Designing a minibinder against a DUF35 domain protein

The target is a DUF35 domain-containing protein from Alphaproteobacteria, and the site is a patch of its strands edged by loops.

Target sequence: MNHHMRLKYTLPEGDLMHYFAALHRGDALASECSSCGDVAYPARVLCRICGSESVGWVNLSGKATVVQRVDGRNSSYALVRFTGADTLSTVALINPSSQVSTGQLSMPPADRPGLWLTLDKILKEDAHV

Starting minibinder, 63 residues: NPDVEVFFFRDADGNIVAIVVEAEGESPETQRTIREAQRMKRELEKKYGRFVDLRVFYVPEQN

A model of the two together, with the target as the first chain:
Amino acid sequence: MNHHMRLKYTLPEGDLMHYFAALHRGDALASECSSCGDVAYPARVLCRICGSESVGWVNLSGKATVVQRVDGRNSSYALVRFTGADTLSTVALINPSSQVSTGQLSMPPADRPGLWLTLDKILKEDAHV
Amino acid sequence: NPDVEVFFFRDADGNIVAIVVEAEGESPETQRTIREAQRMKRELEKKYGRFVDLRVFYVPEQN
């Protein structure tokens, strides 16, 4: 029984690993509570509302609306709502010079893990022909 | 102190919902600030029963 603790300690492979793998691709993989329907991003394996461990996965578009923003000396940060999530998320901003209040989940910069958002550009309407 | 900054995000009622620590290095003051933020998160979550997001961002040291 060289691995008795490992057999009793074996966790489901890939629960949060799916979330992190998606994040590194720039994809917003959220959790949805099977009991109360709460959609959390970043994903959680335990429902924040009812404590259920029965959570599924749902792909969000990665679009977000900035609720609040703060500017530090070196970087800017925001509290955002990802479309389809019932939670708010704290992100760092890829492009803090933009003043637009909407954005898209980004791949994290190299060696800077975490949740990063690229703010949209102000779009000039062009008649594409 | 230029080594560390703390930002708070609040809901409409003024309750803290997120704490951001921006750190330039690993000074004792930075470490103390992070521990204080972790304690604040736990106390707020216990008292109000809702999630408080704590994020620490390390930035490169600049001259």

At the outset, the binder's F7 and F9 lie across the target's strands, while its V20, E22 and F57 gather around target Y77. Binder E5 forms a salt bridge with target R73, and binder D53 and R55 meet target T90. All structures and outcomes here are computed predictions, not measurements.

Round 1. With F9E and R10P in place, the binder is predicted to bind far worse, and both are dropped. Binder F9, on the first strand, rests against target Q68 to V70, Y77 to L79 and T90, while binder R10's backbone hydrogen-bonds to target Q68. The variant cannot be placed reliably. Burying a charge could be responsible, as could putting proline in a strand.

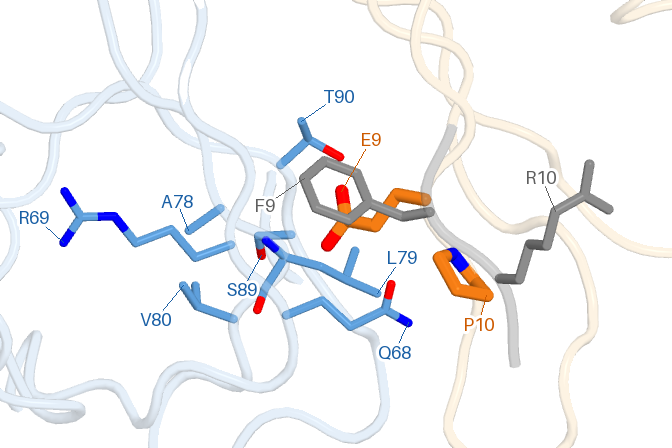
F9E and R10P laid onto the earlier pose near target Q68, L79 and T90, with old side chains gray, new ones orange and target residues blue. These views use one predicted model apiece and draw its polar contacts as dashes; the description keeps to bonds found in a majority of the models.

Round 2. What F9W and Q62F produce is much weaker predicted binding, with no dependable docking, so neither stays. Binder Q62 sits in a loop without lasting target contact. That points suspicion at position 9, where tryptophan may be too bulky for the space phenylalanine fills.

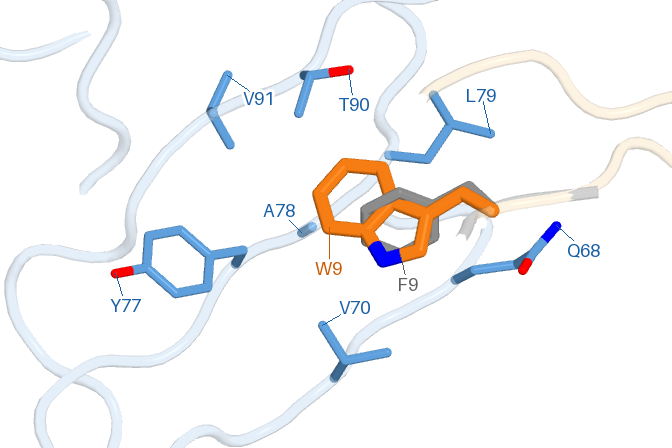
F9W overlaid on the earlier pose, among target V70, Y77, L79 and T90.

Round 3. What D3E and E22Y do, basically, is sharply reduce predicted binding. The pose becomes uncertain, and both are discarded. Binder D3, in a loop, only grazes target R73, but E22 on the second strand hydrogen-bonds to target Y77 and the S75 backbone. A large tyrosine ring probably cannot reproduce that carboxylate's geometry.

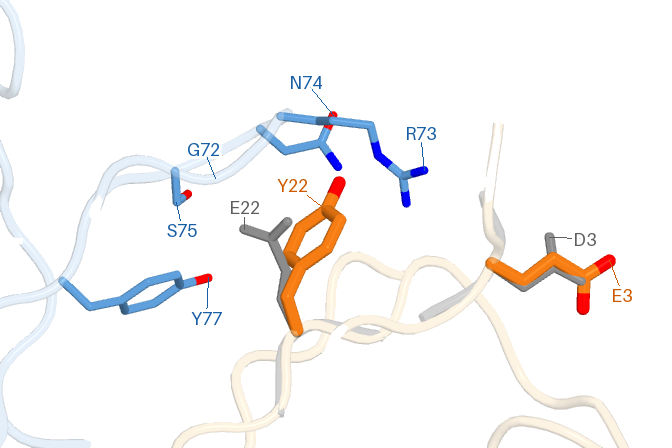
D3E and E22Y overlaid on the earlier pose, near target R73, S75 and Y77.

Round 4. With V59L in place, the binder is predicted to bind better, making this the best design so far. The loop residue leans on target N74 before and after, and leucine's longer reach may give a snugger fit. The gain comes even though binder P2 loses its backbone hydrogen bond to target R73.

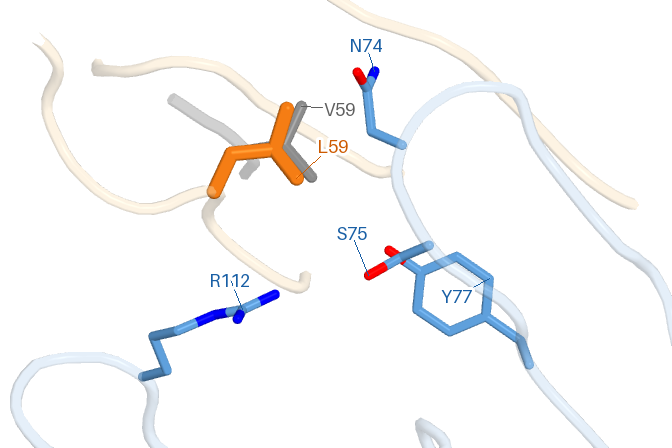
V59L beside target N74, S75 and R112.

Round 5. F51T and Q62A produce essentially unaltered predicted binding and are not carried forward. Binder F51, in a loop, rests against target R44, and threonine gives up that contact. Binder position 62 has no steady contact either way. The R44 contact therefore looks dispensable in this design.

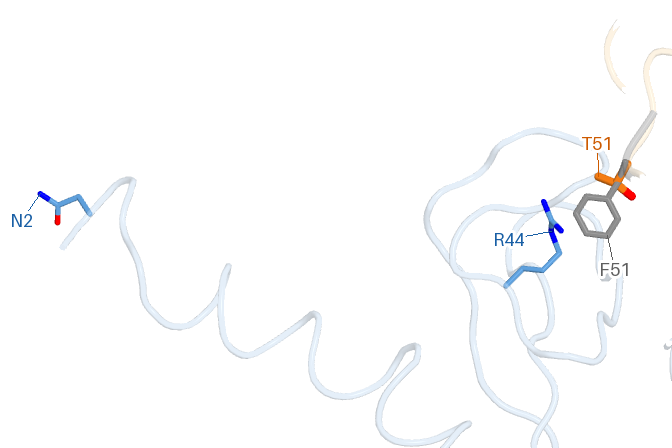
F51T with target N2 and R44.

Round 6. What V20M and K41L do is cut predicted binding severely, and both are dropped. On the binder's second strand, methionine touches target Y77 as valine did, while helix position 41 has no lasting contact. Bonds to target R73 return, but binder F9, D53 and F57 lose contacts with target R69, T90 and V91, respectively. The longer methionine may be crowding its neighbours.

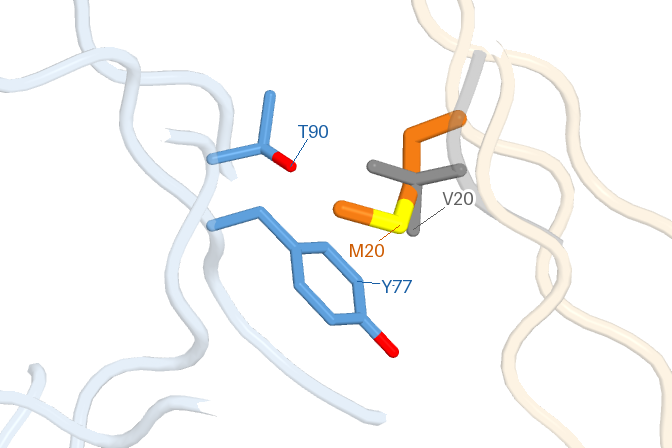
V20M next to target Y77 and T90.

Round 7. With R10I and F57N in place, the binder is expected to bind worse, so neither is kept. Binder position 10 retains its backbone bond to target Q68. On the third strand, binder F57 spans target Y77, V91, A92 and W116, whereas asparagine reaches only Y77. New hydrogen bonds, there and elsewhere, may not repay the lost ring.

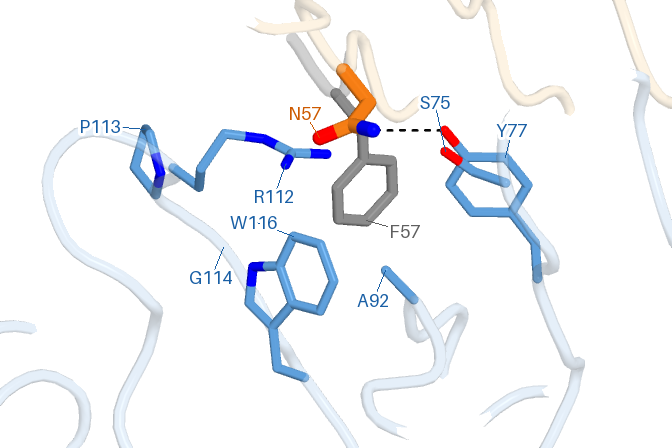
F57N among target Y77, A92 and W116.

Round 8. What F57Y and Y58W produce is tighter predicted binding, and both join V59L in the best design so far. Tyrosine keeps the ring against target Y77, A92 and W116, and adds hydrogen bonds to the target backbone at A92 and L115. Binder position 58, which only brushed target R112, now bonds to it through the backbone, and binder E5 re-engages target R73. The new hydroxyl is an appealing explanation, but either substitution could contribute.

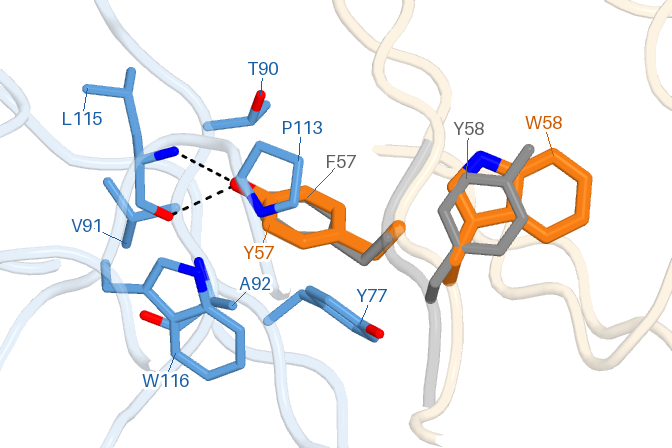
F57Y and Y58W with target Y77, A92, L115 and W116.

Round 9. V4E and Y57N reduce predicted binding and are set aside. Asparagine again hydrogen-bonds to target Y77, but gives up target A92, L115 and W116. On the binder's first strand, position 4 loses its faint touch on target R73, and neighbouring E5 loses its salt bridge. The result fits a preference for a ring at 57, though V4E may share the blame.

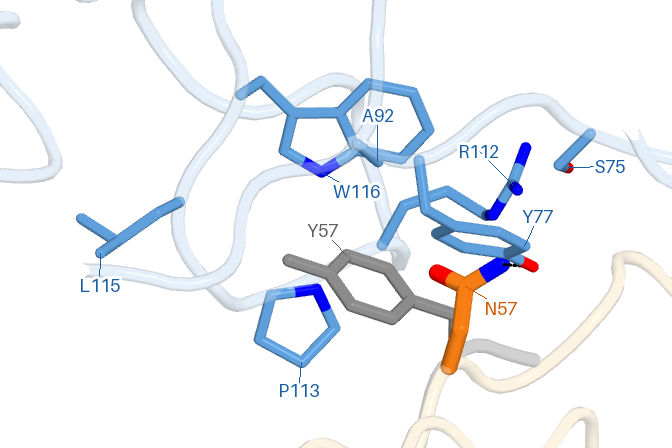
Y57N near target Y77, A92, L115 and W116.

Round 10. With R10L and R55H in place, the binder is predicted to bind worse, and neither stays. Binder position 10 still bonds to target Q68, and position 55 on the third strand still meets target T90. Only binder E5's packing against target R73 disappears, so the contacts do little to explain the result.

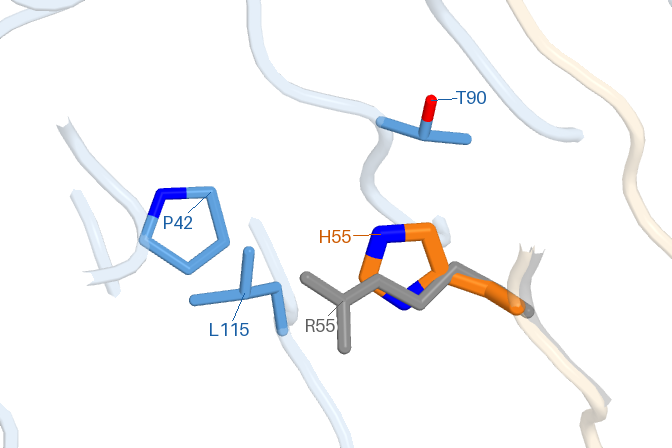
R55H with target P42, T90 and L115.

Round 11. What F9H produces, where the target is concerned, is far weaker predicted binding. No trustworthy pose emerges, and the binder keeps F9. Here the substitution comes alone, so the effect belongs to this position. Histidine is aromatic but smaller and more polar, probably a poor match for the greasy surface around target V70 and L79.

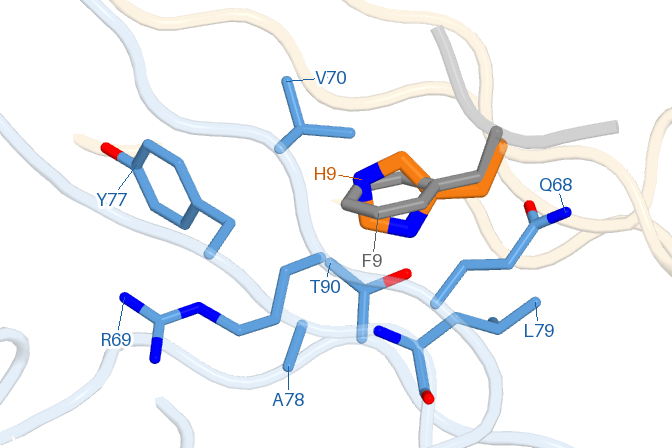
F9H overlaid on the earlier pose, among target V70, Y77, L79 and T90.

Round 12. What L59Q does is reduce predicted binding, so leucine remains. Glutamine still lies against target N74 and even adds a hydrogen bond to target S75. This loop position seems to prefer a nonpolar side chain, perhaps because the new bond does not cover the cost of taking an amide out of water.

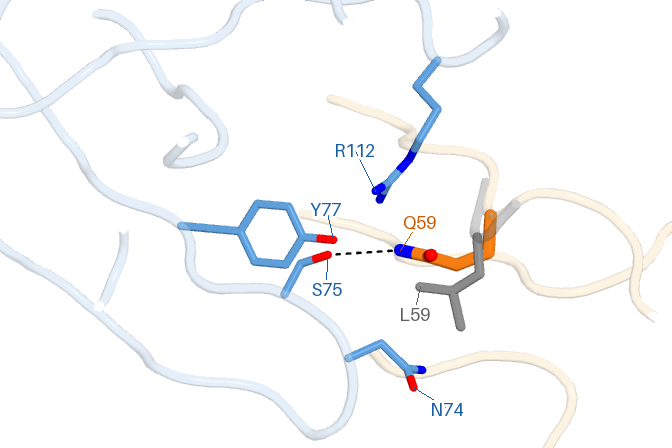
L59Q beside target N74 and S75.

Round 13. With F8A and F9S in place, the binder is expected to bind far worse. It finds no convincing position on the target, and both are discarded. Binder F8 only skims target V70, so losing the broad contact of binder F9 is the likelier cause, although alanine could also unsettle the first strand.

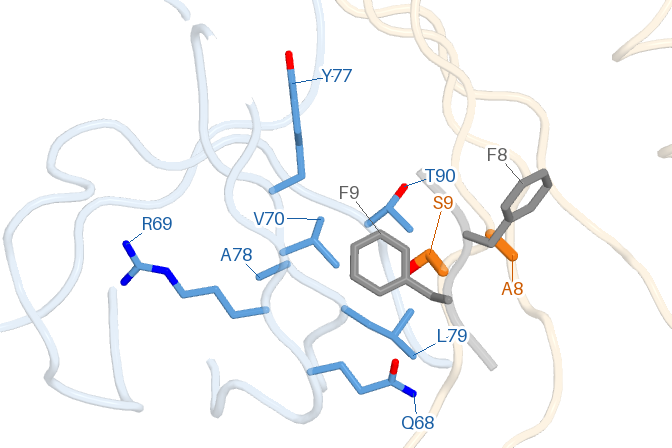
F8A and F9S overlaid on the earlier pose, near target Q68, V70 and L79.

Round 14. F9T and D11R produce much weaker predicted binding and an unresolved pose, so neither is kept. Binder D11 is a loop residue with no stable target contact. Threonine generally suits strands, but presumably cannot cover the surface that binder F9 does.

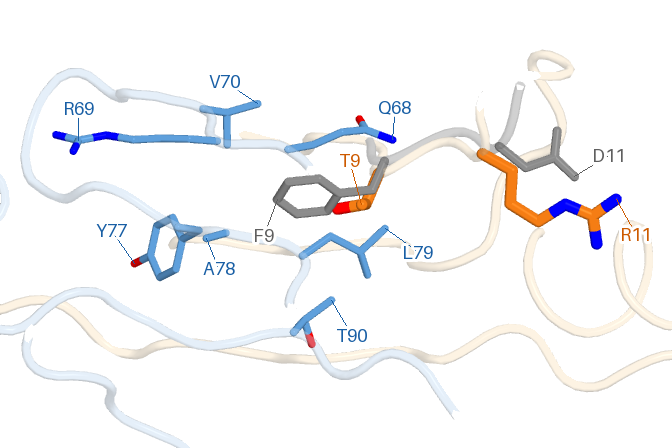
F9T and D11R overlaid on the earlier pose, near target Q68, V70 and T90.

Round 15. What E5Q and V20F do is lower predicted binding drastically. Placement becomes unreliable, and both are dropped. Glutamine lacks the charge that pairs binder E5 with target R73, and phenylalanine adds bulk where binder V20 fits against target Y77 and T90. Crowding would agree with round 6, but neither round isolates it.

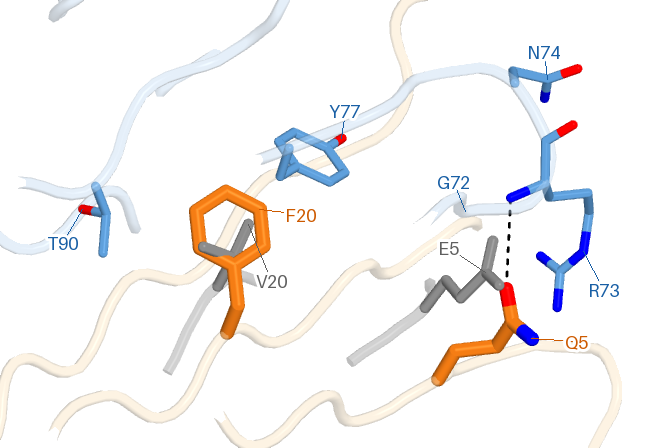
E5Q and V20F overlaid on the earlier pose, with target R73, Y77 and T90.

Round 16. With E24R and F51Y in place, the binder is predicted to bind better, and both enter the best design so far. In the binder's loops, R24 just reaches target N74 where glutamate had no steady contact, and Y51 rests on target R44 as phenylalanine did. These small shifts do not clearly explain the gain or show which substitution matters.

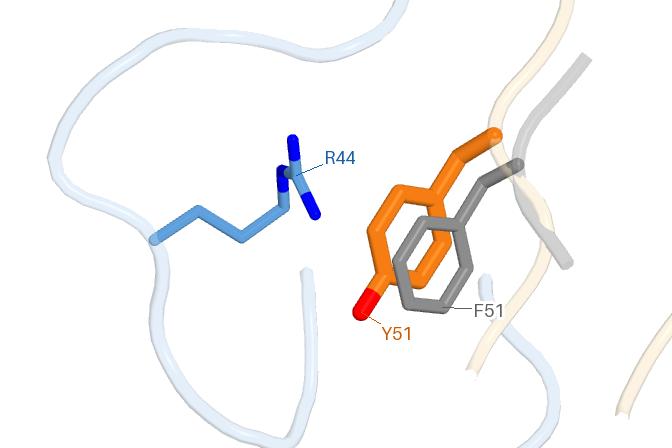
F51Y beside target R44.

Round 17. What E26L produces is about the same predicted binding, so it is not adopted. Neither side chain at this binder loop position holds a contact with the target. Binder R55 slips off target T90, with little apparent consequence.

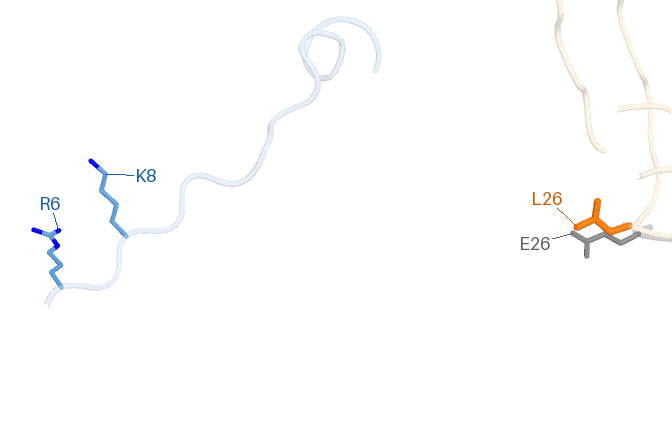
E26L with target R6 and K8.

The best design overall comes from round 16 and carries E24R, F51Y, F57Y, Y58W and V59L. It is predicted to bind far better than the start, with a confidently modelled interface.

Final sequence: NPDVEVFFFRDADGNIVAIVVEARGESPETQRTIREAQRMKRELEKKYGRYVDLRVYWLPEQN

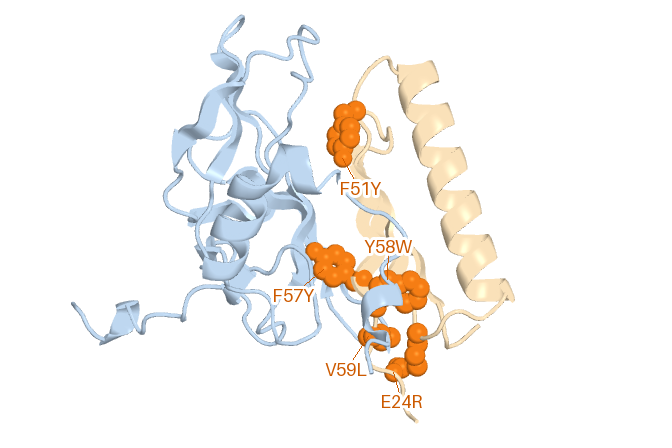
The whole final complex, with the target pale blue, the binder pale orange and side chains that differ from the start as orange spheres.

The predictions favor a binder that lays aromatic rings across the target's strands. Phenylalanine at binder position 9 is the clearest preference, covering target V70, Y77, L79 and T90, with binder F7 alongside. At binder position 57, tyrosine combines ring packing with hydrogen bonds to the target backbone, and is favored together with W58. Leucine suits binder position 59, against target N74, and binder R24 and Y51 are favored as a pair.

Around that core, the favored design keeps binder E5 paired with target R73, binder E22 bonded to target N74, S75 and Y77, and a compact V20. Binder D53 and R55 meet target T90, and binder R10's backbone holds target Q68. The predictions argue against histidine at binder position 9 and glutamine at 59. On the less direct evidence of paired substitutions, they also discourage the other replacements tried at 9, extra bulk at 20 or 22, and asparagine in place of the ring at 57.